# Designing a helical minibinder against a Bacillota polyvalent protein-associated domain

The target is the large polyvalent protein-associated domain-containing protein from Bacillota, and the binder is a 74-residue minibinder.

Target sequence: MFKMEKIFTGNGIEIVKCDNSYYMIYDAGEICDRMEKIQITEEEVVLAQKSTMDAYNIIIKYQNEKMFGDSK

Starting binder sequence: SSPSELKKKKQRLALKIMININKLKNLEKMIKIVAKKEKKTGDPETSRKLKILKYQYKNLFRKIKKMIAELKRL

Predicted complex (target, then binder):
């Protein structure tokens, strides 16, 4: 059983560590709460702790890629 | 609630608003893409998708306005 470890709360998000991976948790719901959980890199863990805007930029990168895909 | 808890609540709501504004921008881009395809093809399925996207855009816009009003009340 892998344990989940809370690393950071702030900037509108939470960061947790699970199974040697880092995840950002945030509310992306419109009216009702809808928590999203995305895997982030160690560099993104540092960025997300700096400011809400840095956390936002990580989130929208994921959302834009999910909707429009990778243009490679 | 305490000032610290209010700050956290404001930050969460502000981020939620920004995330949904990005969703709205992405919907607008998708509407433009699908509208061009519908104009070229006239495909009924594409026309149905376009109507759904426009409906989703209008609903999300209204919901974002409600979230902004909520933030101002905090």
């Amino acid at each position: 059983m892998f344990k989940m470890e809370k690393i950071f709360t702030g900037n509108g998000i939470e960061i947790v560590k699970c199974d040697n991976s880092y995840y950002m948790i945030y509310d992306a719901g419109e009216i009702c709460d809808r928590m999203e959980k995305i895997q982030i890199t160690e560099e993104e863990v540092v960025l997300a702790q700096k400011s809400t805007m840095d956390a936002y930029n990580i989130i929208i990168k994921y959302q834009n890629e999910k909707m429009f895909g990778d243009s490679k | 609630s305490s000032p610290s808890e209010l700050k956290k609540k404001k930050q969460r709501l502000a981020l939620k608003i920004m995330i949904n504004i990005n969703k709205l921008k992405n919907l607008e881009k998708m509407i433009k893409i699908v509208a061009k395809k519908e104009k070229k093809t006239g495909d009924p399925e594409t026309s149905r998708k376009l109507k759904i996207l426009k409906y989703q855009y209008k609903n999300l816009f209204r919901k974002i306005k409600k979230m902004i009003a909520e933030l101002k009340r905090l």

Every structure and every binding outcome described here was computed, not measured in a laboratory.

## K16D/N26M/M30P

In our computational screen, K16D/N26M/M30P was predicted to weaken binding severely, so the parent sequence stayed as it was. All three residues lie on the binder's first helix. In the parent, K16 formed salt bridges with target D27 and D33, N26 hydrogen-bonded to target N64, and M30 packed on target M67 and F68. The mutant's side chains could not be placed with confidence. A likely contributor is K16D, which sets an acid against two target acids, though proline within a helix is also disruptive.

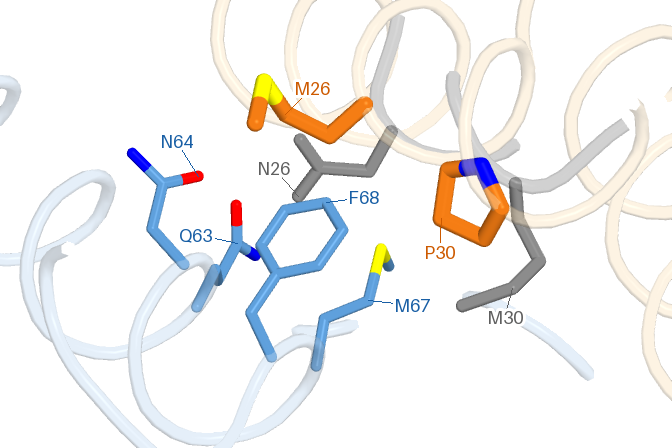
Close-up of N26M and M30P, with the old side chains in gray, the new ones in orange and target residues Q63, N64, M67 and F68 in blue. Dashes in these pictures mark polar contacts in a single prediction; some don't hold up in repeat predictions, and the text doesn't count them.

## N20K/K23R/N26A

Compared with the parent sequence, the N20K/K23R/N26A mutant was predicted to be much worse, and it was not carried forward. K20 kept the hydrogen bond that N20 had made to the backbone of target G29. R23 gave up K23's bond to the backbone of target A28 and formed a salt bridge with target E30 instead. A26 still packed on target M67 and F68 but lost the hydrogen bond to target N64. That lost polar contact may have contributed, but the new salt bridge makes so large a drop hard to explain from contacts alone.

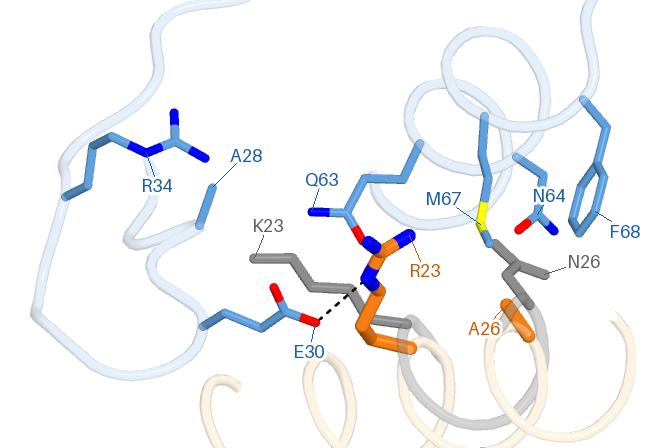
Close-up of K23R and N26A beside target residues A28, E30, R34, Q63, N64, M67 and F68.

## L15F/N20K/N26H

My guess, going by the models, is that L15F/N20K/N26H weakens binding greatly; the parent sequence was kept. L15 sat on the first helix against target G12, T52, Y56 and I59, a largely nonpolar patch. Phenylalanine is also nonpolar but bulkier, so size may have been the difficulty. None of the three new side chains had a reliable modelled position, and the substitutions at N20 and N26 could equally share the blame.

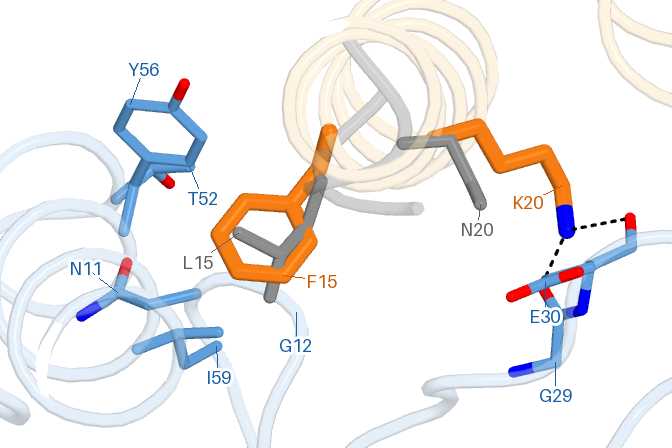
Close-up of L15F and N20K beside target residues N11, G12, G29, E30, T52, Y56 and I59.

## K23S/N26Y/L27I

Within the binder, the K23S/N26Y/L27I change was predicted to decrease affinity for the target sharply, and the parent sequence remained in place. S23 lost K23's hydrogen bond to the backbone of target A28 and its packing on target Q63. Y26 stayed against target M67 and F68 but no longer bonded to target N64. L27 had made only marginal contact with target M67, and I27 made none that lasted. Serine is short and uncharged, so it probably could not replace the lysine's reach.

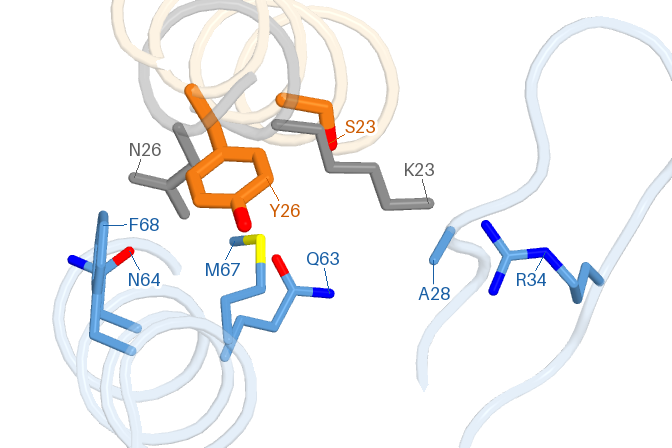
Close-up of K23S and N26Y beside target residues A28, R34, Q63, N64, M67 and F68.

## I19M/N20K/L27D

In the computational screen, I19M/N20K/L27D was predicted to weaken binding by a large margin, leaving the parent sequence unchanged. I19 had packed on target Y26, A28 and I59, next to N20's hydrogen bond to the backbone of target G29. The mutant's side chains had no dependable placement, so the contacts cannot say which substitution did the damage. The acid introduced at position 27, near target M67, is one plausible cause, since a charge gains little beside a nonpolar side chain.

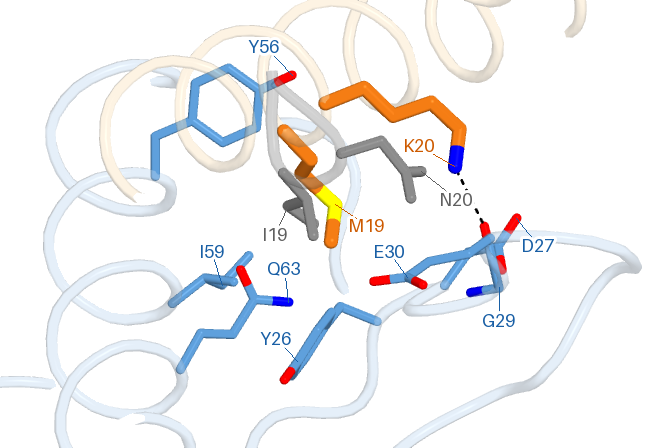
Close-up of I19M and N20K beside target residues Y26, D27, G29, E30, Y56, I59 and Q63.

## N22K/L27N/L60G

Measured against the parent sequence, the N22K/L27N/L60G mutant was predicted to be equivalent, so the parent was retained. K22 gave up N22's hydrogen bonds to target Q63 and N64 but packed on target Y56 and I60. N27 made no steady contact. On the binder's second helix, G60 lost the packing of L60 on target E30. The binder's K16 also gained contact with target E30, which may have offset some of these losses.

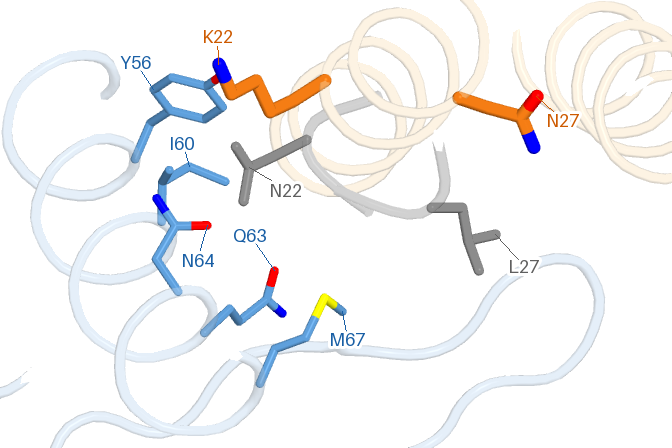
Close-up of N22K and L27N beside target residues Y56, I60, Q63, N64 and M67.

## Q11E/F61K/K66I

My guess from the predictions is that Q11E/F61K/K66I strengthens binding, and this mutant became the new parent sequence. On the first helix, Q11 had packed on target N11, while E11 hydrogen-bonded to that residue's backbone. Positions 61 and 66, on the second helix, had no steady target contact before or after. K16 additionally bonded to the backbone of target E30. The added polar contacts may have helped, but the gain cannot be assigned to any one substitution.

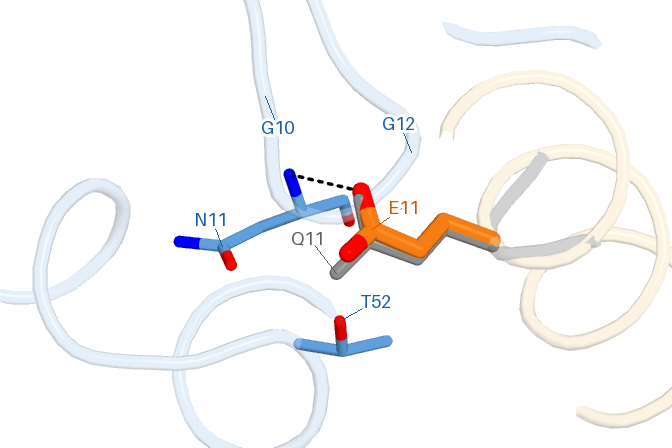
Close-up of Q11E beside target residues G10, N11, G12 and T52.

## I19V/S47A

Within the binder, the I19V/S47A change was predicted not to alter affinity for the target, and the parent sequence carried on. V19 kept the packing on target I59 but lost that on target Y26. Residue 47 made no steady target contact with either side chain. Valine is slightly smaller than isoleucine but just as nonpolar, which probably explains why it was tolerated.

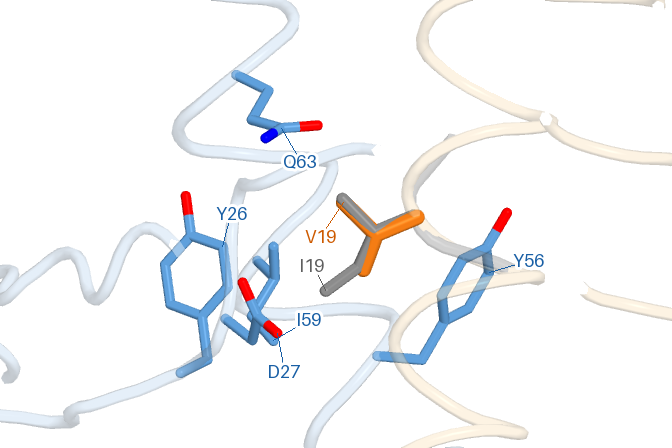
Close-up of I19V beside target residues Y26, D27, Y56, I59 and Q63.

## K16L/L27M/I33V

In our computational screen, K16L/L27M/I33V was predicted to weaken binding drastically, and the parent sequence was kept. K16 had formed salt bridges with target D27 and D33 and a hydrogen bond to the backbone of target E30. L16 merely packed on target D27 and A28. Neither M27 nor V33 made a steady contact. The likeliest reason is that leucine has no charge to offer the target's acids, although the substitutions were not tested apart.

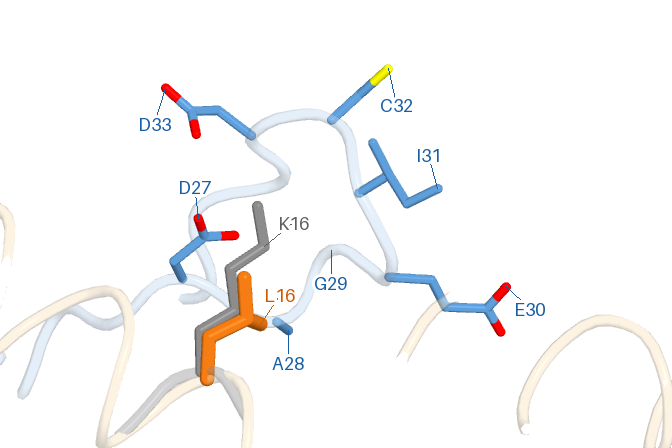
Close-up of K16L beside target residues D27, A28, G29, E30, I31, C32 and D33.

## L60N/K63W

Next to the parent sequence, the L60N/K63W mutant was predicted to perform about the same, so it was not adopted. Both positions are on the second helix, facing target E30. N60 added a hydrogen bond to E30, whereas W63 lost K63's salt bridge with it but still packed on target E30 and I31. The new polar contact may have compensated for the lost charge pairing.

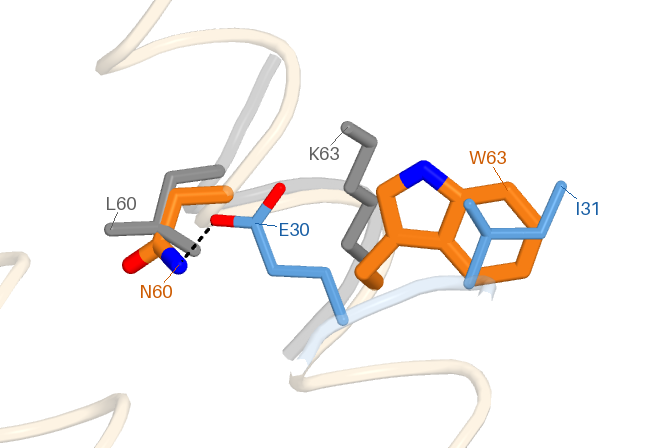
Close-up of K63W and L60N beside target residues E30 and I31.

## K29I/E70I

My guess, based on the models, is that K29I/E70I strengthens binding, and the mutant became the parent sequence. On the first helix, both K29 and I29 packed on target F68. Residue 70, on the second helix, had no steady target contact in either form. A nonpolar side chain is a natural match for phenylalanine, which may account for the gain, but E70I was not separated from it.

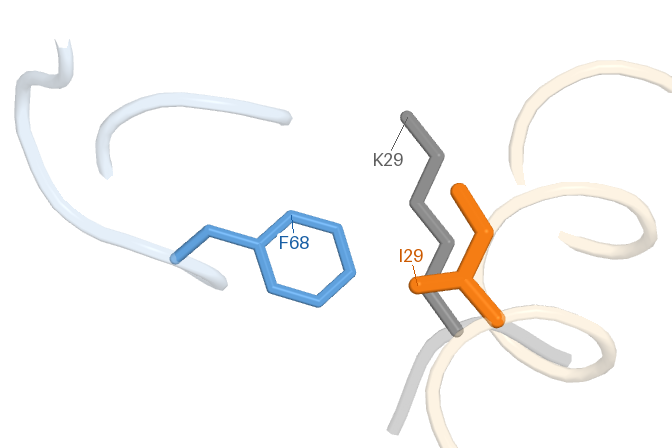
Close-up of K29I beside target residue F68.

## K63N/M67H

Within the binder, the K63N/M67H change was predicted to leave affinity for the target essentially unaltered, and the parent sequence stayed. On the second helix, N63 lost K63's salt bridge with target E30 and its packing on target I31. H67 continued to pack on target E30, as the binder's M67 had. This edge of the interface seems able to absorb the loss of a charge, perhaps helped by a new hydrogen bond from the binder's N22 to target Q63.

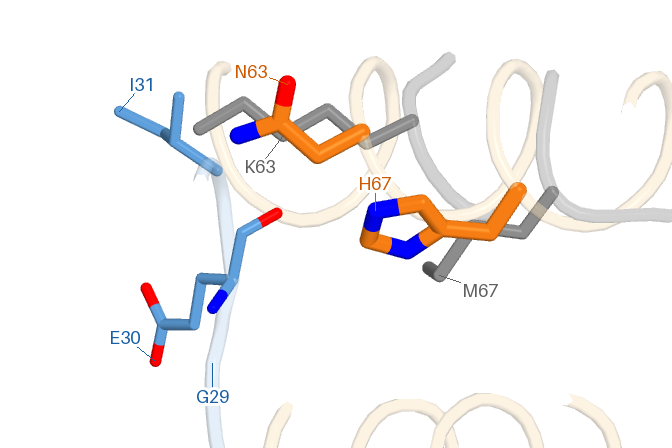
Close-up of K63N and M67H beside target residues G29, E30 and I31.

## I29V/M67I

In the screen, I29V/M67I was predicted to leave binding unchanged, so the parent sequence was retained. V29 packed on target F68 just as I29 had, and the binder's I67 packed on target E30 as M67 had. Each substitution exchanged one nonpolar side chain for another, which fits the flat result.

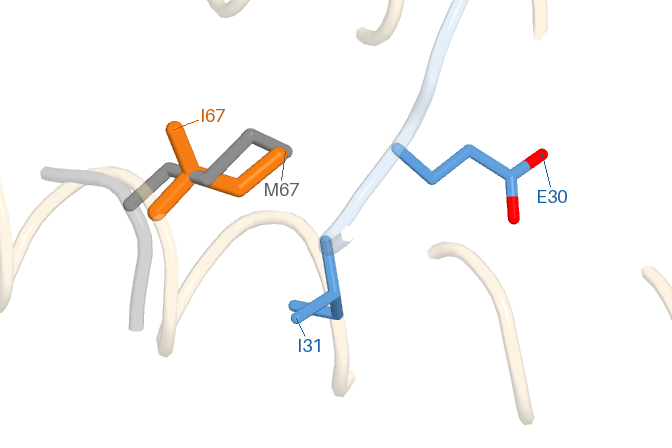
Close-up of M67I beside target residues E30 and I31.

## K16R/K23E/I29M

Relative to the parent sequence, the K16R/K23E/I29M mutant was predicted to be far worse, and it was dropped. R16 kept the salt bridges with target D27 and D33 and gained backbone hydrogen bonds, while M29 still packed on target F68. E23 exchanged K23's salt bridge with target E30 for contact with target Q63. Reversing the charge near an acid is the most visible fault, though the contacts do not prove it was decisive.

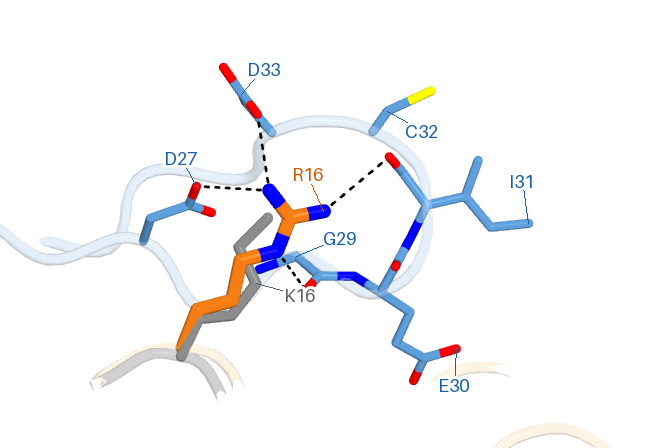
Close-up of K16R beside target residues D27, G29, E30, I31, C32 and D33.

## R12Y/K16R/I19W

My guess, following the predictions, is that R12Y/K16R/I19W weakens binding badly; the parent sequence stood. R12 had touched target G12 and D27 only lightly, while I19 had packed on target Y26 and I59. None of the new side chains was placed with confidence. Tryptophan is much larger than isoleucine and may not have fitted, but the three effects cannot be separated.

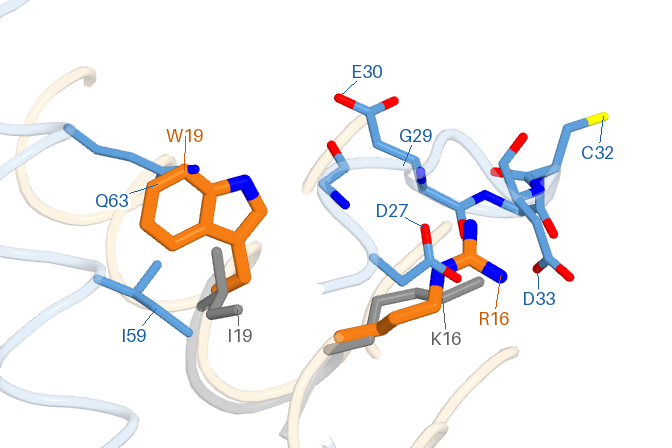
Close-up of K16R and I19W, laid onto the earlier design's pose, beside target residues D27, A28, G29, E30, I31, C32, D33, I59 and Q63.

## L15R/N22S

Within the binder, the L15R/N22S change was predicted to reduce affinity for the target heavily, and the parent sequence was left intact. L15 had packed on target G12, T52, Y56 and I59, and N22 had packed on target Y56 and I60 while bonding to target N64. Neither replacement had a trustworthy position. Putting a charge into L15's nonpolar surroundings is the likelier cause.

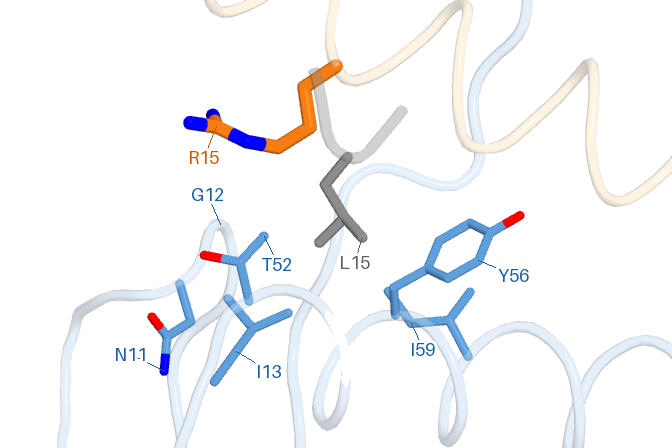
Close-up of L15R beside target residues N11, G12, I13, T52, Y56 and I59.

## The final design

The best design was the last parent sequence, which carries Q11E, K29I, F61K, K66I and E70I. It was predicted to bind far better than the starting binder, with a confidently modelled interface.

Final binder sequence: SSPSELKKKKERLALKIMININKLKNLEIMIKIVAKKEKKTGDPETSRKLKILKYQYKNLKRKIKIMIAILKRL

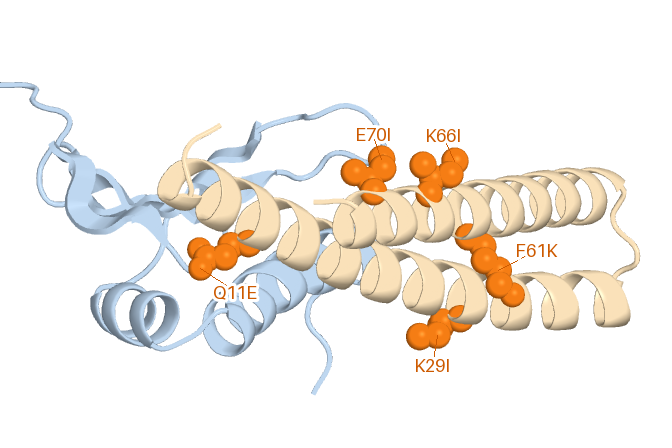
The whole final complex, with the target in pale blue, the binder in pale orange and the side chains that differ from the start as orange spheres.

## What this target wants from a binder

The predictions favor a first helix that carries most of the interface. At its center, L15, M18 and I19 lie against target T52, M53, Y56 and I59. Position 15 seems to want a medium-sized nonpolar side chain, since mutants with phenylalanine or arginine there fared badly. Position 19 accepted valine, while mutants with methionine or tryptophan failed alongside other changes.

K16 faces target D27 and D33, and a positive charge suits them. Aspartate and leucine appeared only in much weaker mutants. So did arginine, despite keeping the salt bridges in one model, so lysine is the safer choice. Lysine is also favored at position 23, and asparagine at positions 20 and 26, but every substitution there was tested in company, so the evidence is suggestive only.

Near target F68, position 29 favors a nonpolar side chain: isoleucine came in with a gain, and valine matched it. The second helix, around target E30, is more forgiving. Positions 60, 63 and 67 all accepted varied side chains without a predicted loss. The benefits that arrived with Q11E, K66I and E70I remain shared with their partners.

The main things to avoid are acids facing the target's acidic loop, charge in the nonpolar center, and oversized side chains where the first helix packs closely.